# Substitutions in a nanobody directed at a lipocalin-like protein

The target was a lipocalin-like domain-containing protein from Hyphomicrobiales.

Target sequence: MSQLATLLLGSWRMISWTYEVLESGEVRDALGKNPRGVITYAADGRVMVLVLNEDRITPNDLVPTPEEKIELYDSMFAYAGTYTVEDDRVIHHIDMSWNATWEGTQQVRFVDTDSRMLTYKSAPAKNPLDGRDCIHTVRFEKIVSPHD

Starting nanobody sequence: EVQLVESGGGVVQPGRSLRLSCAASGFSVSRSELHWVRQAPGKGLEWIGNINSKGDLEYNPSLKSLVTISRDDSTNTLYLQMNSLRAEDTAIYYCARRGGIGGLWMNGDDNFYYWGKGTLVTVSS

A model of the two together, with the target as the first chain:
């Protein structure tokens, strides 16, 4: 098991998700000021991811309306799979997902961690609204058991 | 079905004001991140501004003094107020709703918005 793989083990709480517009240097929040997410890397080689938008609706009734179902579906993502570690990258091999079209796909993340903080960075990708190139940065902190 | 329909475009004289509407269906404007975007002839897309689910507004700094975004929850409609129109404001104006947040996480073409067909504004000088 590589040093990076050992440092990744455990559960991580998302604390920020930002993007930088490369042309201008402008930095903005992608999921608001307080995004919600957890990533768990297990020693058995499995990864689990759950991310929720900050401002998710809370339906009034136990069964959401059809419109509320769309809003709930669009305001989250969740998946599980296996992971492999390669130099400064982690690769998620998705085999279970809230969106079934993600099953059988892979995601590569450039990672940096000191075992307390975990940072993901994306490659440049175009913003669909204006075509400007952006880099996303997602930061997590390690979840520490209160019983230790 | 998520739909967005822009209206209120047309020919307007320089210096005048115009209000565009975006009628939404299949979702609530009060719980959505909604944007105005324009495309002038022969140019790329230009972001105008957005209103988020909390009602917070953000604007393109170059347009901030000229535009105001608002919404009416009772009619499920987004508005763009434009003042002191100039010939360079001639464009097709679109409203857009952010799609699922999963697209931000995936590499590839899944990062998308729902778009209306647009409404043409021509400022005749």
């Amino acid at each position: 098991m590589s040093q990076l793989a050992t440092l990744l083990l455990g559960s991580w709480r998302m604390i920020s998700w930002t993007y930088e517009v490369l042309e201008s240097g402008e930095v903005r929040d992608a999921l608001g000021k307080n995004p919600r997410g957890v990533i768990t890397y297990a020693a058995d080689g499995r990864v689990m991811v759950l991310v929720l938008n900050e401002d998710r609706i809370t339906p009034n009734d136990l069964v959401p309306t059809p419109e509320e179902k769309i809003e709930l579906y669009d305001s989250m993502f969740a998946y599980a799979g296996t992971y492999t570690v390669e130099d400064d990258r982690v690769i998620h091999h998705i085999d279970m997902s809230w969106n079934a079209t993600w099953e059988g796909t892979q995601q590569v993340r450039f990672v940096d961690t000191d075992s307390r903080m975990l940072t993901y960075k994306s490659a440049p990708a175009k913003n669909p609204l204006d075509g400007r190139d952006c880099i996303h940065t997602v930061r997590f902190e390690k979840i520490v058991s209160p019983h230790d | 079905e998520v739909q967005l329909v822009e209206s209120g475009g047309g020919v307007v004289q320089p210096g005048r004001s115009l209000r565009l509407s975006c009628a939404a269906s299949g979702f609530s404007v009060s719980r959505s991140e909604l944007h105005w975007v324009r495309q002038a002839p022969g140019k790329g897309l230009e972001w105008i501004g957005n209103i988020n689910s909390k009602g917070d507004l953000e604007y393109n700094p170059s347009l901030k003094s000229l535009v105001t975004i608002s919404r009416d929850d009772s009619t499920n409609t987004l508005y763009l107020q434009m003042n002191s129109l100039r010939a360079e404001d001639t464009a097709i104006y679109y409203c857009a709703r952010r799609g699922g947040i999963g697209g931000l996480w995936m590499n590839g073409d899944d990062n998308f918005y729902y778009w209306g067909k647009g409404t043409l504004v021509t400022v005749s000088s």

All structures, and every judgment of whether a change raised, lowered or preserved binding, were computed rather than measured.

## Lys54→Arg and Asn107→Asp

Predicted binding with Lys54→Arg and Asn107→Asp held near that of the starting design, the initial reference. In CDR2, Lys54 had formed a salt bridge with target Glu54, and arginine extended this pairing to target Asp55. In CDR3, Asn107 had only grazed target Arg109, and aspartate remained similarly peripheral. The added charge pairing brought no evident net benefit, and neither substitution was kept.

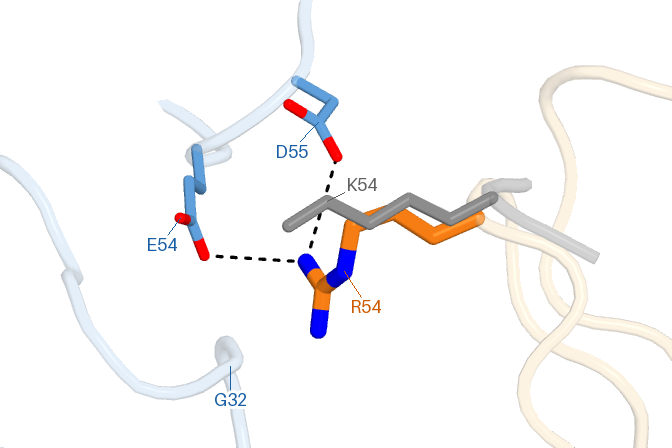
Lys54→Arg, with the old side chain in gray, the new one in orange, and target Gly32, Glu54 and Asp55 in blue. Dashes in these pictures mark polar contacts in a single prediction; the text goes by what most predictions agree on, which may be fewer bonds.

## Asn52→His

If tested, Asn52→His was expected to come out ahead of the reference. Asn52, in CDR2, had made no lasting contact with the target. Histidine lay against target Gly32 and hydrogen-bonded to its backbone. Glycine leaves a loop's backbone accessible, and the larger polar side chain probably closed the gap to it. This variant became the reference.

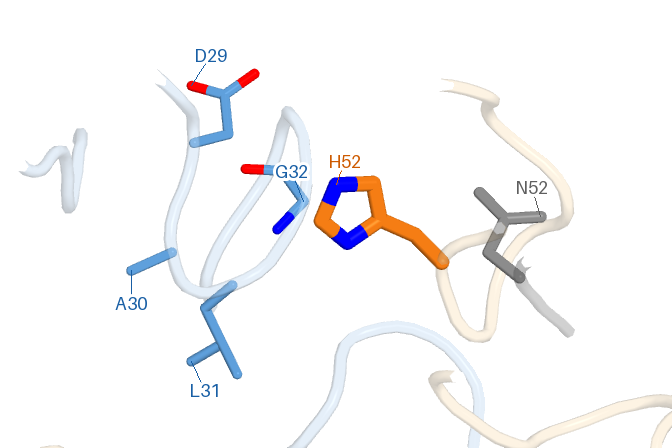
Asn52→His beside target Asp29, Ala30, Leu31 and Gly32.

## Trp105→Leu

When Trp105→Leu was modeled, the complex was destabilized. The CDR3 tryptophan had nestled among target Trp17, Phe77, Tyr79, Trp102, Gln107 and Tyr120, hydrogen-bonding to Tyr79 and Gln107. Leucine touched only target Trp17 and Arg109. It was probably too small for this aromatic pocket, and its side chain offered no hydrogen bond. Trp105 stayed.

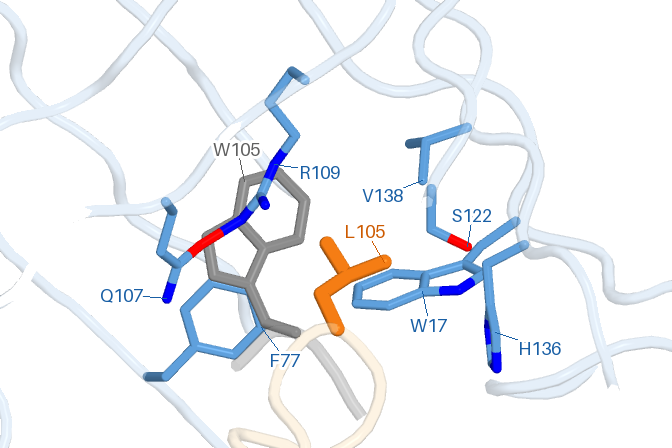
Trp105→Leu among target residues including Trp17, Phe77, Gln107 and Arg109.

## Lys54→Arg and Trp105→Phe

After Lys54→Arg and Trp105→Phe, predicted affinity was lower. Arg54 added salt bridges to target Glu54 and Asp55, which lysine had merely touched in this reference. Phe105 kept contact with target Trp17 but lost the other aromatic partners and the hydrogen bonds, resting instead against target Arg109, Ser122, His136 and Val138. The pair was discarded.

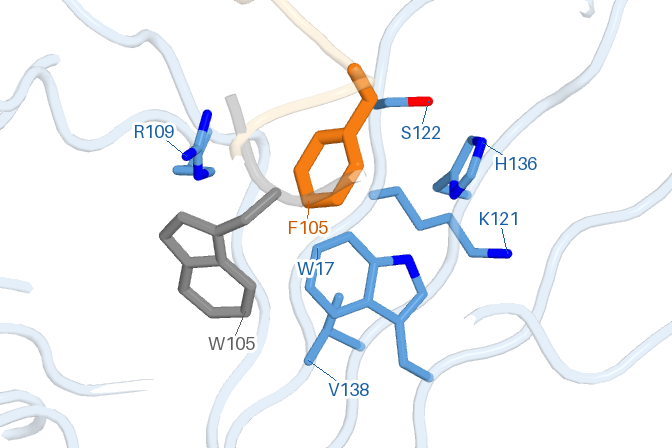
Trp105→Phe near target Trp17, Arg109, Ser122, His136 and Val138, with the old binder superimposed on the new pose.

## Lys54→Arg

Taken alone, Lys54→Arg did not appreciably change predicted binding. Arginine lay against target Glu54 and Asp55 as lysine had, adding a salt bridge to the former. Surface charge pairs often gain little over interactions with water, which may explain the result. It also pointed to Trp105→Phe as the likely cause of the preceding loss. Lys54 was retained.

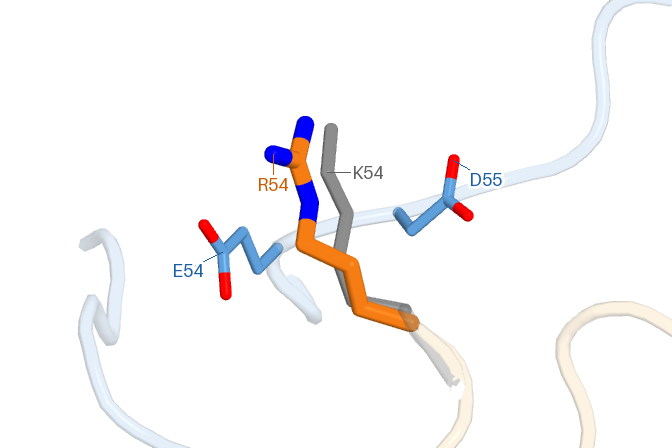
Lys54→Arg beside target Glu54 and Asp55.

## Gly102→Phe

The binder was modified through Gly102→Phe, and its predicted affinity fell. This CDR3 glycine had only brushed target Met76, Phe77, Trp98 and Trp102, whereas phenylalanine pressed against the aromatic members of that group. The binder's Trp105 also changed partners, losing target Gln107 and gaining packing against Arg109 and Val138. The added bulk may have disturbed the seating of the loop, and glycine was kept.

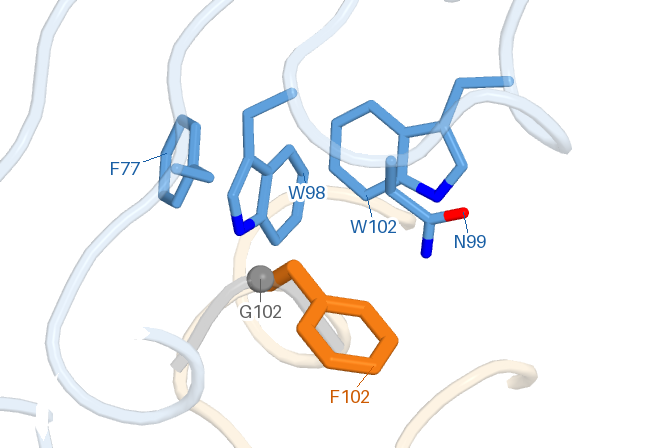
Gly102→Phe near target Phe77, Trp98, Asn99 and Trp102.

## Tyr113→Trp

Computed binding with Tyr113→Trp worsened. At this CDR3 position, both rings rested on target Pro128 and Leu129, so the larger one found no new partner. Elsewhere, the binder's His52 lost its packing against target Gly32, and its Glu58 lost a hydrogen bond to the backbone of target Asp29. The cost may therefore have been indirect. The reference stood.

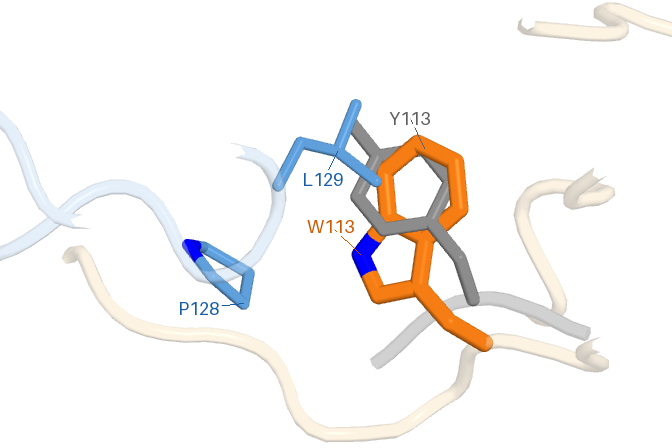
Tyr113→Trp beside target Pro128 and Leu129.

## Gly99→Arg

In a test, Gly99→Arg was expected to finish about level with the reference. Gly99, in CDR3, had scarcely reached target Asp74. Arginine did no more, forming no salt bridge despite its complementary charge, and was not carried forward.

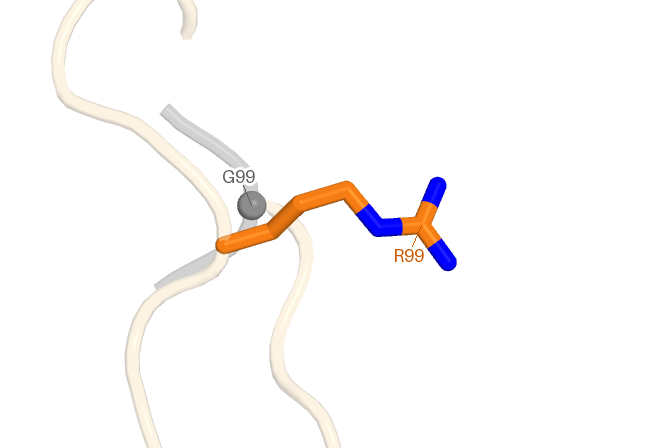
Gly99→Arg, with no target residue near enough to be drawn.

## Glu58→Gln and Met106→Gln

When Glu58→Gln and Met106→Gln were modeled together, the complex was stabilized. In CDR2, Glu58 had leaned on target Arg28 and hydrogen-bonded to the backbone of target Asp29, bringing like charges close together. Neutral glutamine preserved those contacts and also packed against that aspartate. In CDR3, Met106 had touched target Trp102 and Gln107, whereas glutamine retained only the tryptophan contact.

Relief of charge repulsion was a plausible explanation, but neither substitution was examined alone, so the credit could not be assigned. Both entered the new reference.

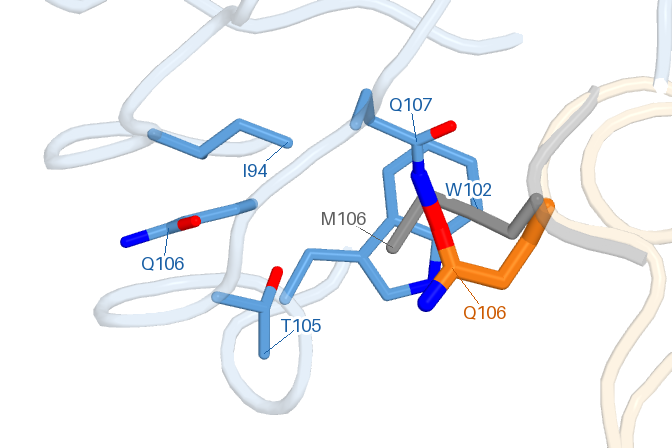
The binder's Met106→Gln near target residues including Ile94, Trp102, Thr105 and Gln107.

## Gly99→Ala

After Gly99→Ala, computed affinity was lower. Alanine, like glycine, only skimmed target Asp74, and the contacts did not explain the loss. A strict need for glycine seemed unlikely, since arginine had been tolerated in the earlier reference. Alanine was rejected.

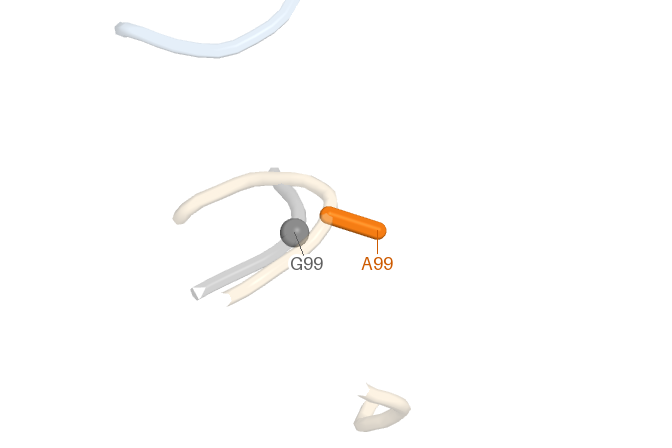
Gly99→Ala, with no target residue close enough to appear.

## Asn111→Tyr

The next substitution, Asn111→Tyr, hurt predicted binding severely. Asn111, in CDR3, had rested on target Pro128, but tyrosine found no stable contact. The binder's neighboring Asp110 also lost its hydrogen bond to target Trp102, and its Lys54 lost a salt bridge to target Glu54. The ring probably could not fit where the compact amide had sat. Asparagine remained.

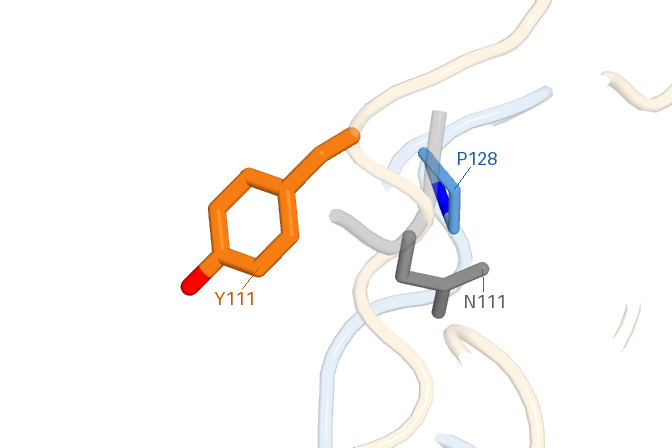
Asn111→Tyr with target Pro128.

## His35→Tyr

With the binder altered through His35→Tyr, predicted affinity fell sharply. Both side chains at this CDR1 position touched target Leu129, but the nanobody shifted on the target. Its Leu45, Trp47 and His52 lost their packing against target Asp130, Arg28 and Gly32, respectively, although other contacts formed. Making room for the longer side chain apparently displaced the wider interface. Histidine was kept.

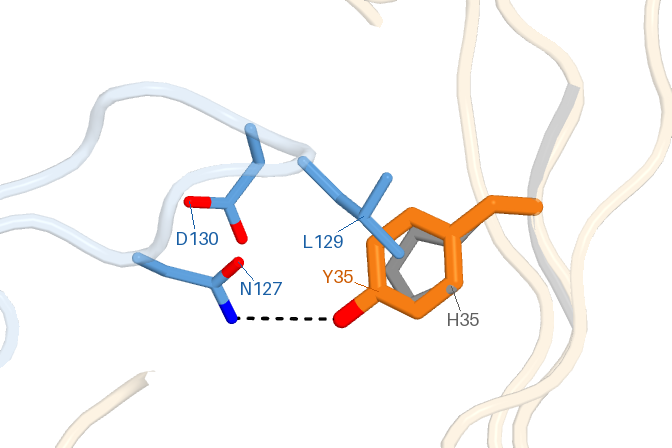
His35→Tyr near target Asn127, Leu129 and Asp130, with the old binder superimposed on the new pose.

## Asn107→Leu

Predicted binding with Asn107→Leu improved. In the reference, this CDR3 asparagine had made only glancing contact with target Ala125 and Lys126. Leucine settled against target Ala125 and His136 without disturbing other contacts. A nonpolar side chain probably suited the methyl group and ring surface there, consistent with the weak engagement of asparagine and, earlier, aspartate. This variant became the reference.

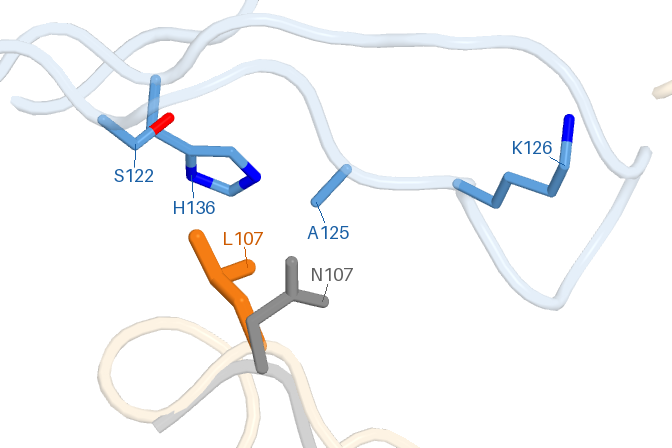
Asn107→Leu near target Ser122, Ala125, Lys126 and His136.

## Leu104→Val and Gln106→Tyr

If tested together, Leu104→Val and Gln106→Tyr were expected to fall behind the reference. Within CDR3, Leu104 had spanned target Trp17 and Ala30, whereas the shorter valine reached only the tryptophan. Tyr106 kept glutamine's contact with target Trp102, added target Gln107 and hydrogen-bonded to target Thr105. However, the binder's Asp110 lost a hydrogen bond to target Asn99, and its Lys54 lost the salt bridge to target Glu54. The losses apparently outweighed the gains, though neither substitution could be blamed individually. Both were dropped.

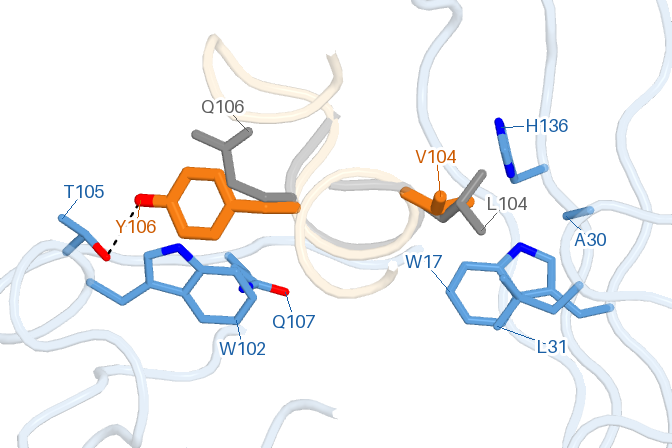
Leu104→Val and Gln106→Tyr among target residues including Trp17, Ala30, Trp102, Thr105 and Gln107.

## Gln58→Asn

When Gln58→Asn was modeled, the complex was greatly destabilized. The CDR2 glutamine had lain against target Arg28 and Asp29 and hydrogen-bonded to the latter's backbone. Asparagine maintained none of these contacts, and the binder's His52 lost touch with target Leu31. With one methylene fewer, the amide probably fell short of the target. Gln58 was retained.

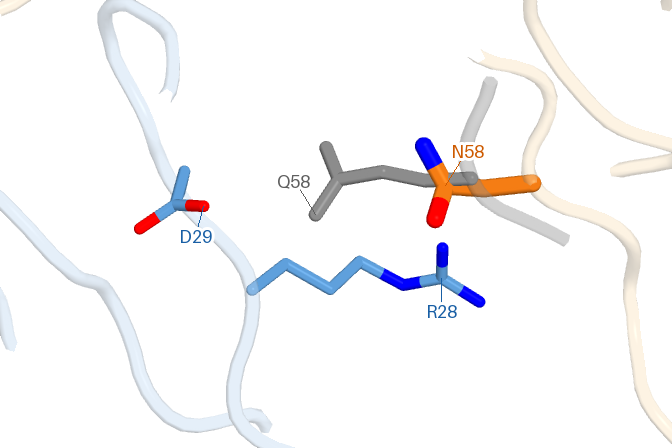
Gln58→Asn beside target Arg28 and Asp29.

## The final design

The best design combined Asn52→His, Glu58→Gln, Met106→Gln and Asn107→Leu. It was predicted to bind far better than the starting nanobody, and its interface was modeled with confidence.

Final sequence: EVQLVESGGGVVQPGRSLRLSCAASGFSVSRSELHWVRQAPGKGLEWIGNIHSKGDLQYNPSLKSLVTISRDDSTNTLYLQMNSLRAEDTAIYYCARRGGIGGLWQLGDDNFYYWGKGTLVTVSS

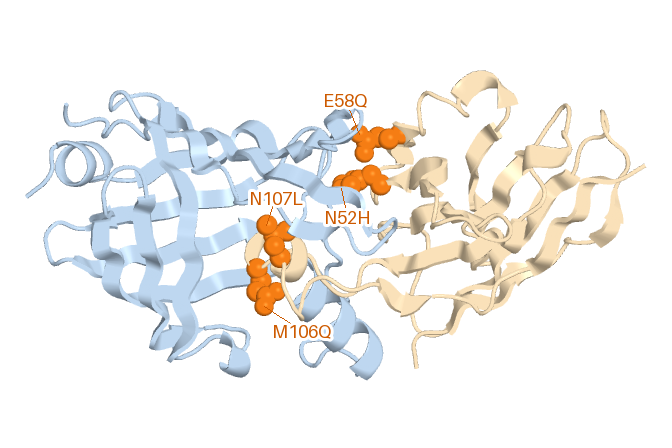
The final complex, with the target in pale blue, the binder in pale orange and the side chains that differ from the start as orange spheres.

## What the target wanted from a binder

In CDR3, the predictions favored tryptophan at 105, filling the target's aromatic pocket and hydrogen-bonding to its Tyr79, and nonpolar leucine at 107. The binder's Leu104 and its Ile101, which was never varied, supplied further hydrophobic contact. Gln106 was favored only as part of a pair.

In CDR2, they favored polar side chains long enough to reach the target backbone at Asp29 and Gly32: neutral glutamine at 58 and histidine at 52. Lysine and arginine served about equally at 54. Around target Pro128 and Leu129, the binder's original His35, Asn111 and Tyr113 were preferred.

The predictions argued against smaller side chains at binder positions 58 and 105, alanine at 99, and Val104 combined with Tyr106. They also disfavored added aromatic bulk at 102 and 113, and especially at 35 and 111.